Interviewer: The target is a response regulator receiver domain-containing protein from Arenibacter.

Target sequence: MNFSIIDDDELYVFLIKKTLTKVAPIQFTNVFGNGLDAYNFIKENRENQDLLPDVLLLDLNMPIMDGWEFLEAYTKLKPTICKPIAIYICSSSISPDDVIAAENHIEVTDYIVKPLSKEKINQLLKTFNLSTPPKNSSL

Starting minibinder: NRLLRRLERLIERLKELRKAVKKYPGREEFKELRRMIDILMEHMERFERRLKRYEHHHHHRRHEREDEQILEIMEQDYIMLVEELKEI

A model of the two together, with the target as the first chain:
């Protein structure tokens, strides 16, 4: 299962990648520091299942193209994309306006308030029917 | 001020973590961890300055929940950095 992260917070990206790789057999294909780079990557690779993520962790507050601007552009692009991408907003915002907007957005699977604990990660992984990762018995 | 005291204690703990990691200057995995500690320190110091400004201006309580969330994120970030050191 391939994850990508759109977040300009270098510390958060470091920590979440470490946490995710400990609890599941997850591959990170890409990290984008802004919405525009992520949008262009998805657009250019929209017919390549292996390069596209299965799960996209999206921050709201980013330079160049923020998370809401990314979602607007992505919604127009989605009909051309060869596979479903599950988009989770991961934000420090507890604003009711942001939560309501996310709940009403057709392309957003869920809104997760930071910090993204191991418990929240495990709940997310259960949605994709991922079991507890096997101990290093393979390779 | 309660948040400020918690933050100041967290800053002291992060300083101790930074000191512990500095004992191993030649290892690449410690270089990345030191950089992440420095990033967190910068975030905490910026937040500290903001909280001190609030005391001066008698800020309303509606910002308190947002500030508590920010501090909780920083506390979790610290815990995770400690865990990374233990795994090295």
């Amino acid at each position: 299962m391939n994850f990508s992260i759109i977040d300009d917070d270098e510390l958060y990206v470091f920590l979440i990648k470490k946490t995710l790789t400990k609890v599941a057999p997850i591959q990170f294909t890409n990290v984008f520091g802004n919405g525009l780079d992520a949008y262009n990557f998805i657009k250019e690779n929209r017919e390549n299942q292996d390069l596209l993520p299965d799960v996209l962790l999206l921050d709201l507050n980013m330079p160049i193209m923020d998370g809401w601007e990314f979602l607007e552009a992505y919604t127009k692009l989605k009909p051309t994309i060869c596979k479903p991408i599950a988009i989770y907003i991961c934000s420090s915002s507890i604003s009711p306006d942001d939560v309501i907007a996310a709940e009403n957005h057709i392309e957003v699977t869920d809104y997760i308030v930071k910090p993204l604990s191991k418990e929240k990660i495990n709940q997310l992984l259960k949605t994709f029917n991922l079991s507890t990762p096997p101990k290093n018995s393979s390779l | 001020n309660r948040l400020l005291r918690r933050l100041e204690r967290l800053i002291e703990r992060l300083k101790e973590l930074r000191k512990a990691v500095k004992k191993y200057p030649g290892r690449e995995e410690f270089k990345e961890l030191r950089r992440m500690i420095d990033i967190l320190m910068e975030h905490m110091e910026r937040f500290e300055r903001r909280l001190k400004r609030y005391e001066h201006h008698h800020h309303h309580r509606r910002h308190e929940r947002e500030d508590e969330q920010i501090l909780e994120i920083m506390e979790q970030d610290y815990i995770m950095l400690v865990e990374e050191l233990k795994e090295i």

All structures and effects on binding here are computed predictions, not measurements.

Do I39W and Q76V make this a weaker binder?

Designer: Yes, it is predicted to be far weaker. The binder's I39, on helix 2, rests against target E10, and its Q76, on helix 3, against target P115. The mutant has no reliable pose. Tryptophan may be too bulky or valine too short, but their effects cannot be separated.

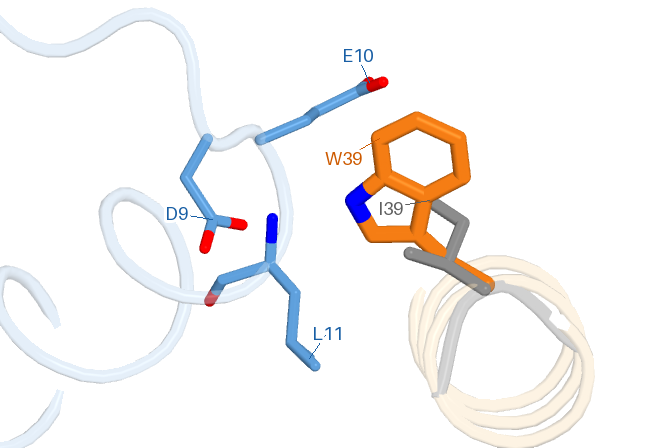
I39W overlaid on the earlier pose, with the old side chain gray, the new one orange, and target D9, E10 and L11 blue. In every panel, a dashed line is a polar contact in that particular model; a bond that most other predictions lack is treated as absent in the text.

Interviewer: Do E32M and E87K make the binder stickier?

Designer: No, much less sticky in the model. On helix 2, methionine keeps E32's contact with target F14. On helix 3, E87K replaces a salt bridge to target K22 with two neighboring positive charges, so repulsion is the likelier cause.

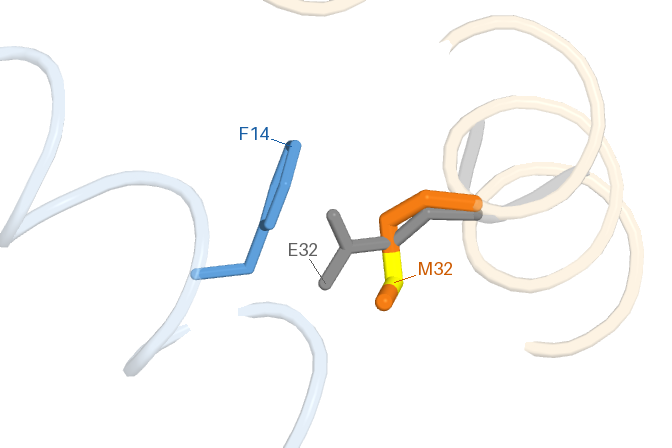
E32M beside target F14.

Interviewer: Would D77T with L81K count as affinity maturation?

Designer: No, predicted affinity erodes sharply. Both original helix 3 residues lie against target L11 and L15, and the mutant cannot be placed with confidence. Burying a charged lysine against those leucines is plausibly costly.

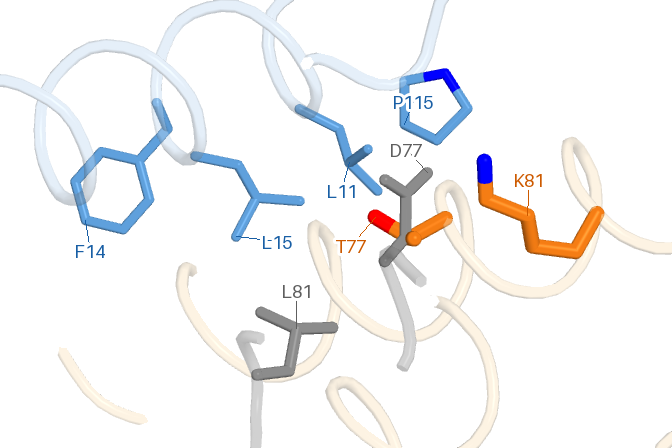
D77T and L81K with target L11, F14, L15 and P115.

Interviewer: What happens when helix 3 carries R65M and D77A?

Designer: Modelled binding deteriorates badly. Methionine loses R65's faint contact with target I94, and alanine only grazes target L11 and L15, where D77 sits snugly. New contacts form elsewhere, including a salt bridge to target K18, but others with target E10, F14 and I94 disappear. Alanine may leave too much space unfilled.

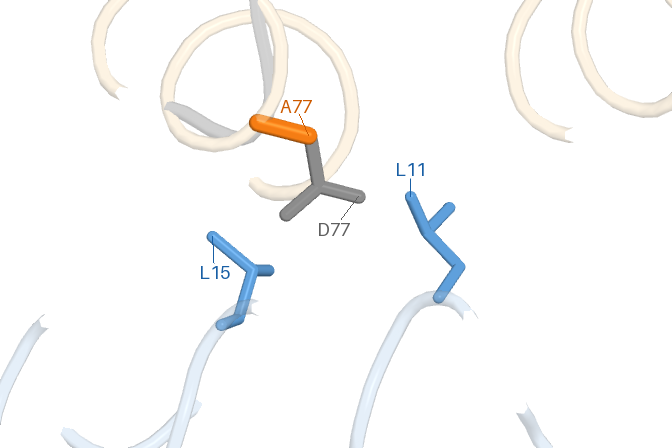
D77A near target L11 and L15, with the old binder overlaid on the new pose.

Interviewer: What is the net effect of H43A with D77E?

Designer: A large predicted loss. The binder's H43, on helix 2, only brushes target D9, while D77E extends a negative side chain beside target L11 and L15. That may suit the leucines poorly, though there is no dependable pose to show it.

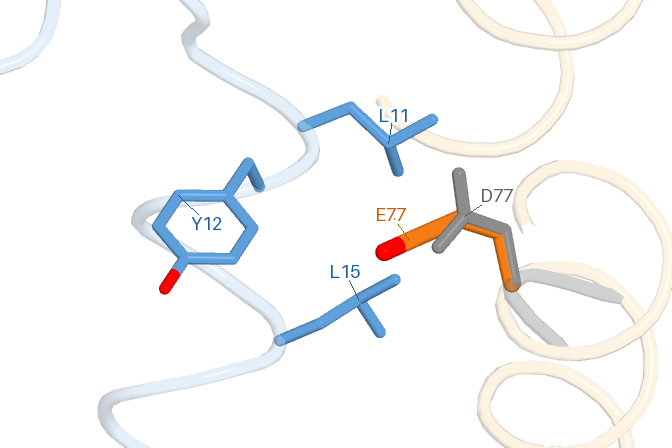
D77E overlaid on the earlier pose, near target L11, Y12 and L15.

Interviewer: Is the mutant with M36V and L40F better, worse or the same as the working design?

Designer: Worse, by prediction. On helix 2, M36 spans target E10, L11 and F14, whereas valine misses E10. Phenylalanine retains L40's contact with target L11. Target F14 gains other partners, but binder Q69 leaves target I94. Methionine's reach may be what is missing.

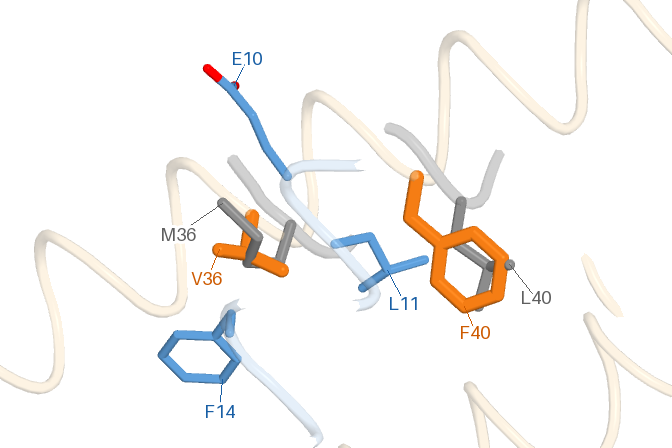
M36V and L40F with target E10, L11 and F14.

Interviewer: Do E32R and D77T weaken binding?

Designer: Yes, greatly, in the model. Arginine only skims target F14, where E32 rests, and threonine keeps target L11 but loses L15. Binder Q69 also loses its hydrogen bond to the backbone of target K114. Either mutation could be responsible.

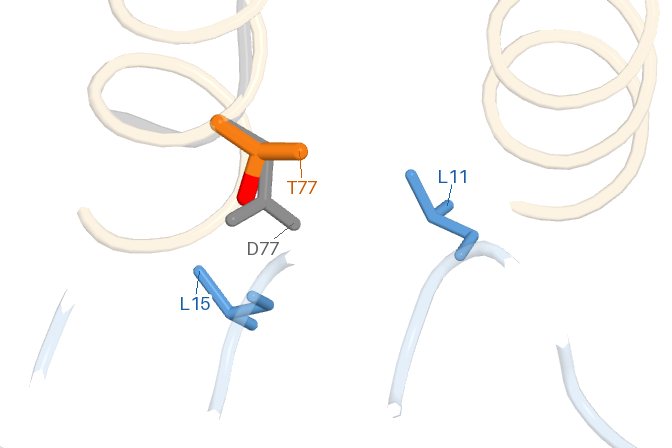
D77T near target L11 and L15, with the old binder overlaid on the new pose.

Interviewer: Is the binder stickier with E66I and D77A?

Designer: No, it is expected to be far less sticky. On helix 3, isoleucine gives up E66's contact with target I94, and alanine again hardly reaches the target leucines. Both D77A mutants shed the same contacts elsewhere, suggesting that a small residue here lets the binder shift.

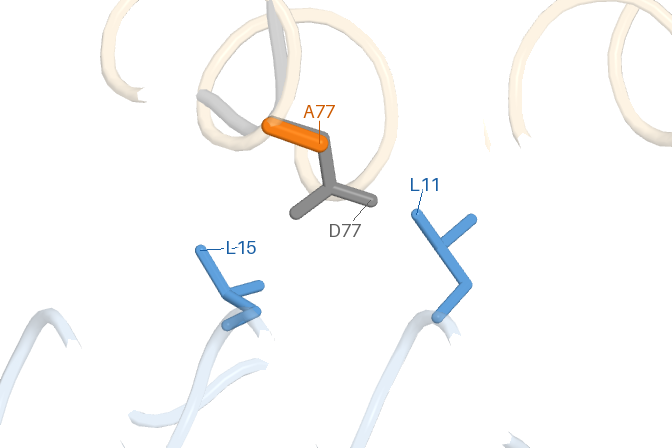
D77A beside target L11 and L15, with the old binder superimposed on the new pose.

Interviewer: Would M36I with E87M mature affinity?

Designer: No, computed affinity falls steeply. Like valine, isoleucine at binder position 36 keeps target L11 and F14 but misses E10. Methionine at 87 touches target K22 without the salt bridge, and binder L81 loses target L11. Lost reach and lost charge pairing may both contribute.

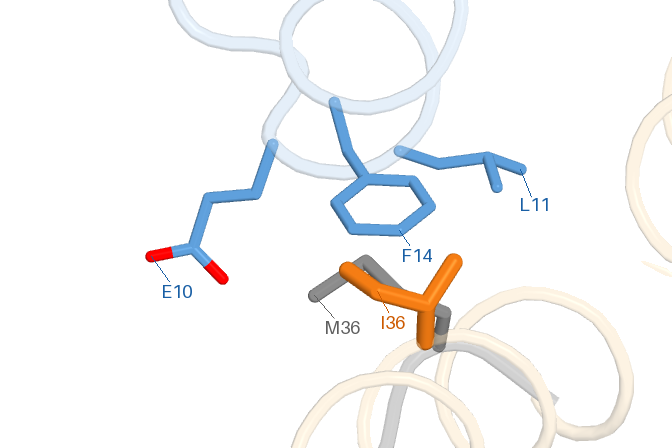
M36I with target E10, L11 and F14.

Interviewer: What happens to binding with L81V and E87W?

Designer: It is predicted to deteriorate severely, with no trustworthy pose. Valine shortens a side chain that reaches target L11 and L15, and is less comfortable in a helix. Tryptophan cannot replace the salt bridge to target K22. Either could loosen this end of helix 3.

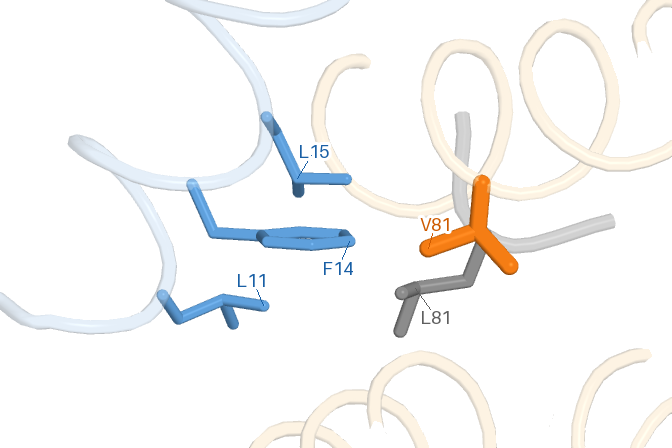
L81V with target L11, F14 and L15.

Interviewer: What is the net effect of E84Y and E87F?

Designer: A heavy loss in modelled binding. Both helix 3 glutamates pair with target K22, and E84 also lies along target K18. The mutant's placement is uncertain, but removing both negative charges presumably weakens attraction to these lysines.

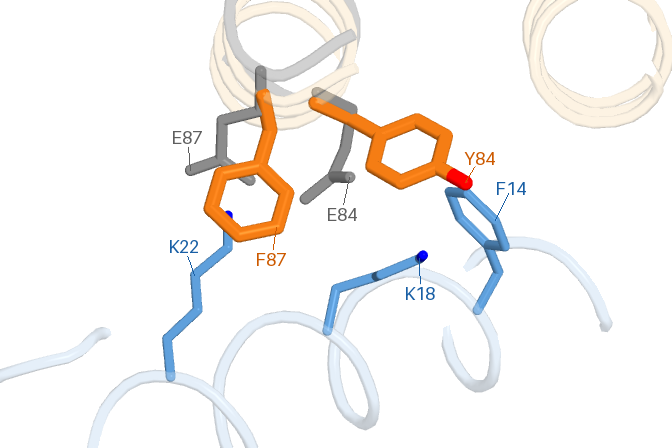
E84Y and E87F overlaid on the earlier pose, with target F14, K18 and K22.

Interviewer: How does E66M with E83W compare with the working design?

Designer: Far worse, as predicted in a different pose. Binder residue 66 moves from target I94 to Y12 and P115. Further along helix 3, E83 grazes target K118, while tryptophan finds no lasting partner. The contacts do not explain why the binder moves.

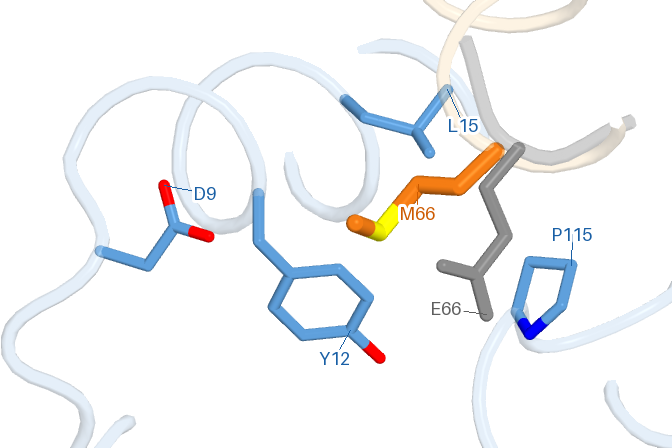
E66M with target D9, Y12, L15 and P115, the old binder overlaid on the new pose.

Interviewer: Do L40H and E84D make a weaker binder?

Designer: Yes, much weaker by prediction, with no convincing pose. Histidine puts a polar ring where binder L40 meets target L11. Aspartate keeps E84's charge but may be too short to engage target K18 and K22.

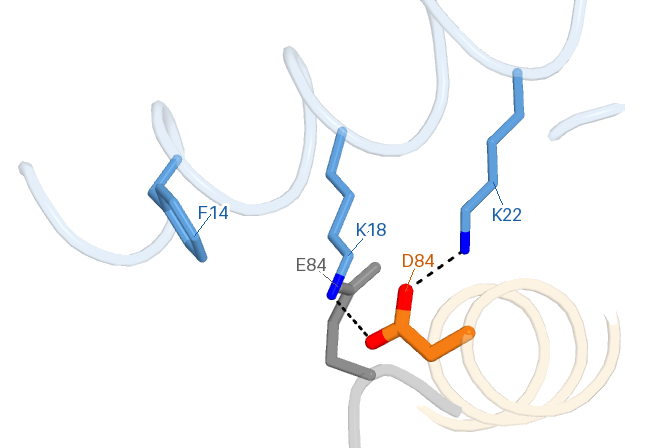
E84D with target F14, K18 and K22.

Interviewer: Do Q69S and E84K make it stickier?

Designer: No, far less sticky in the model, and the pose is unresolved. On helix 3, Q69 touches target I94 and hydrogen bonds to the backbone of target K114, which serine may not reach. E84K also reverses a charge that pairs with target K22.

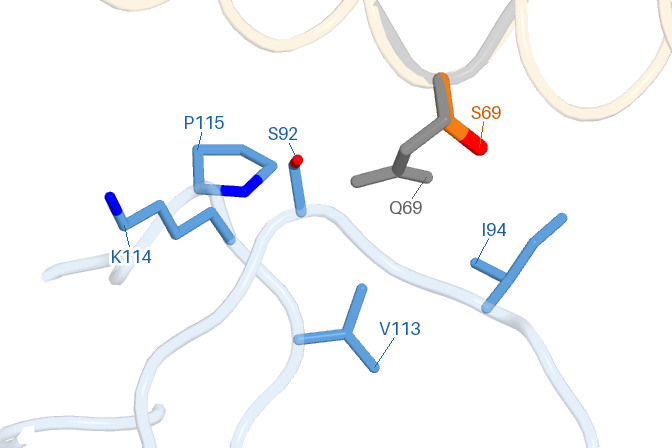
Q69S overlaid on the earlier pose, with target S92, I94, V113, K114 and P115.

Interviewer: Would H43R with D77T be affinity-maturing?

Designer: Yes, predicted affinity improves, and both mutations enter the working design. Where histidine only brushes target D9, arginine forms a salt bridge and also lies against target L11. Threonine removes a charge beside that leucine and hydrogen bonds to target Y12. Binder L33, I39 and M80 gain contacts with target F14, L11 and P115, respectively, although binder Q69 loses its hydrogen bond and I73 leaves target S92 and K114.

D77T fares badly alongside L81K or E32R, so its partner seems to matter, and neither mutation earns the credit alone.

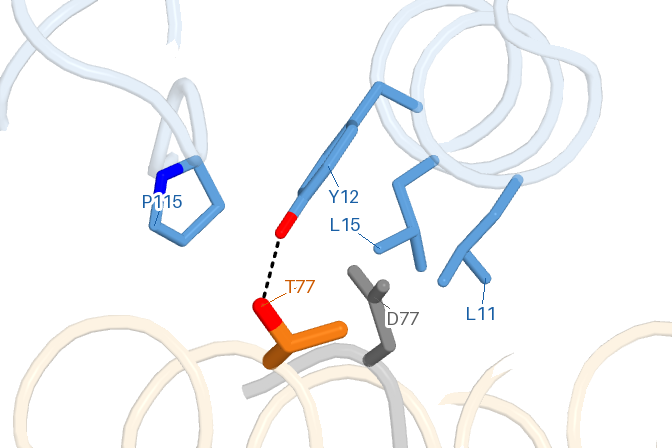
D77T with target L11, Y12, L15 and P115.

Interviewer: What happens when this new working design carries Q76K and M80Q?

Designer: Binding is expected to improve, and both helix 3 mutations are kept. Lysine preserves Q76's contact with target P115. Glutamine retains M80's contacts with target L15 and P115, gives up S117, and adds a hydrogen bond to the backbone of target L116. An amide of similar length can both fill the space and satisfy a backbone group, a plausible explanation, though M80Q is not tested alone.

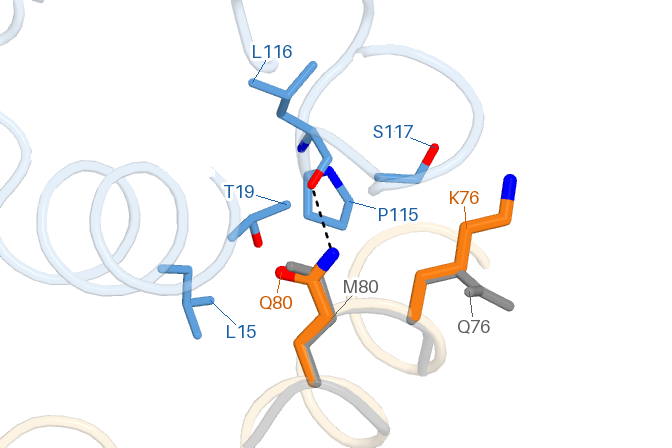
M80Q and Q76K with target L15, T19, P115, L116 and S117.

Interviewer: What is the net effect of adding K52E and E87D?

Designer: Essentially none in the prediction, so neither is kept. Binder position 52, on helix 2, has no stable target contact with either residue. Aspartate at 87 forms a salt bridge with target K22, which E87 now merely touches, but this brings no evident gain.

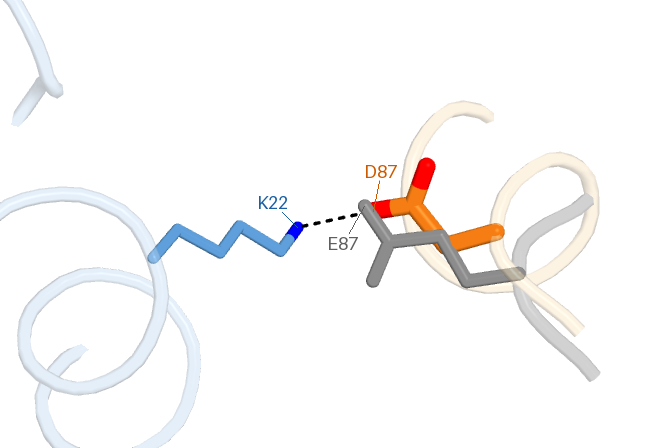
E87D beside target K22.

Interviewer: Is E32R with K52E better, worse or the same as the working design?

Designer: Far worse in the model. Binder position 52 still has no target partner, while arginine again loosens the contact with target F14. Binder L33 also loses F14, and binder T77 loses its packing and hydrogen bond with target Y12. Since K52E appears tolerated alongside E87D, E32R is the likelier cause.

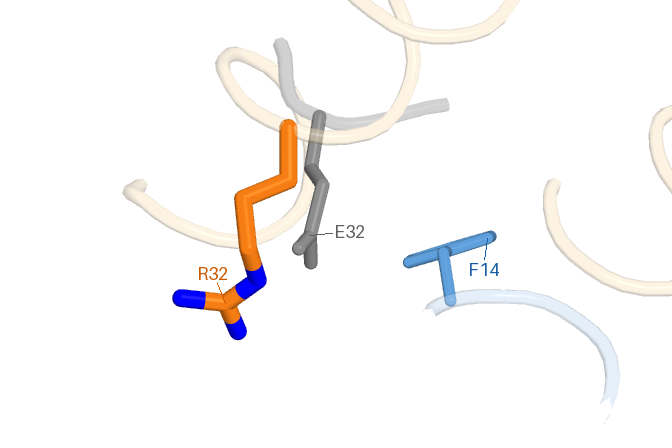
E32R beside target F14.

Interviewer: Which design is best overall?

Designer: The one carrying H43R, Q76K, D77T and M80Q. It is predicted to bind far better than the start, with a confidently modelled interface.

Final sequence: NRLLRRLERLIERLKELRKAVKKYPGREEFKELRRMIDILMERMERFERRLKRYEHHHHHRRHEREDEQILEIMEKTYIQLVEELKEI

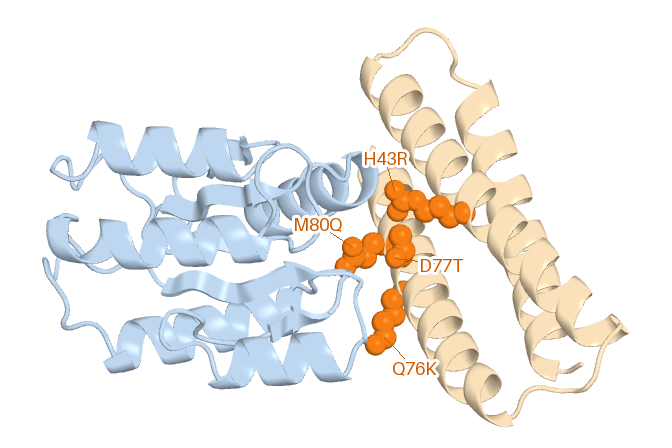
The final complex, with the target pale blue, the binder pale orange and the changed side chains as orange spheres.

Interviewer: What does this target want from a binder?

Designer: The predictions favor covering the target's hydrophobic L11, F14 and L15 with binder L33, M36, I39, L40 and L81, with long, flexible methionine apparently suiting position 36. Complementary charges flank that patch: binder R35 and R43 pair with target E10 and D9, while acidic residues at binder 84 and 87 face target K22. Neutral polar side chains that both pack and hydrogen bond are favored at binder 77 and 80, threonine for target Y12 and glutamine for the backbone of target L116. Around these, binder E32 meets target F14, E66 and Q69 meet target I94, and K76 meets target P115.

Because the mutations come in pairs, advice on single positions is inferred. The predictions disfavor arginine at binder 32, alanine at 77, shorter or polar replacements in the hydrophobic patch, extra bulk at 39 or 40, and neutral or positive residues in place of the acids facing target K22.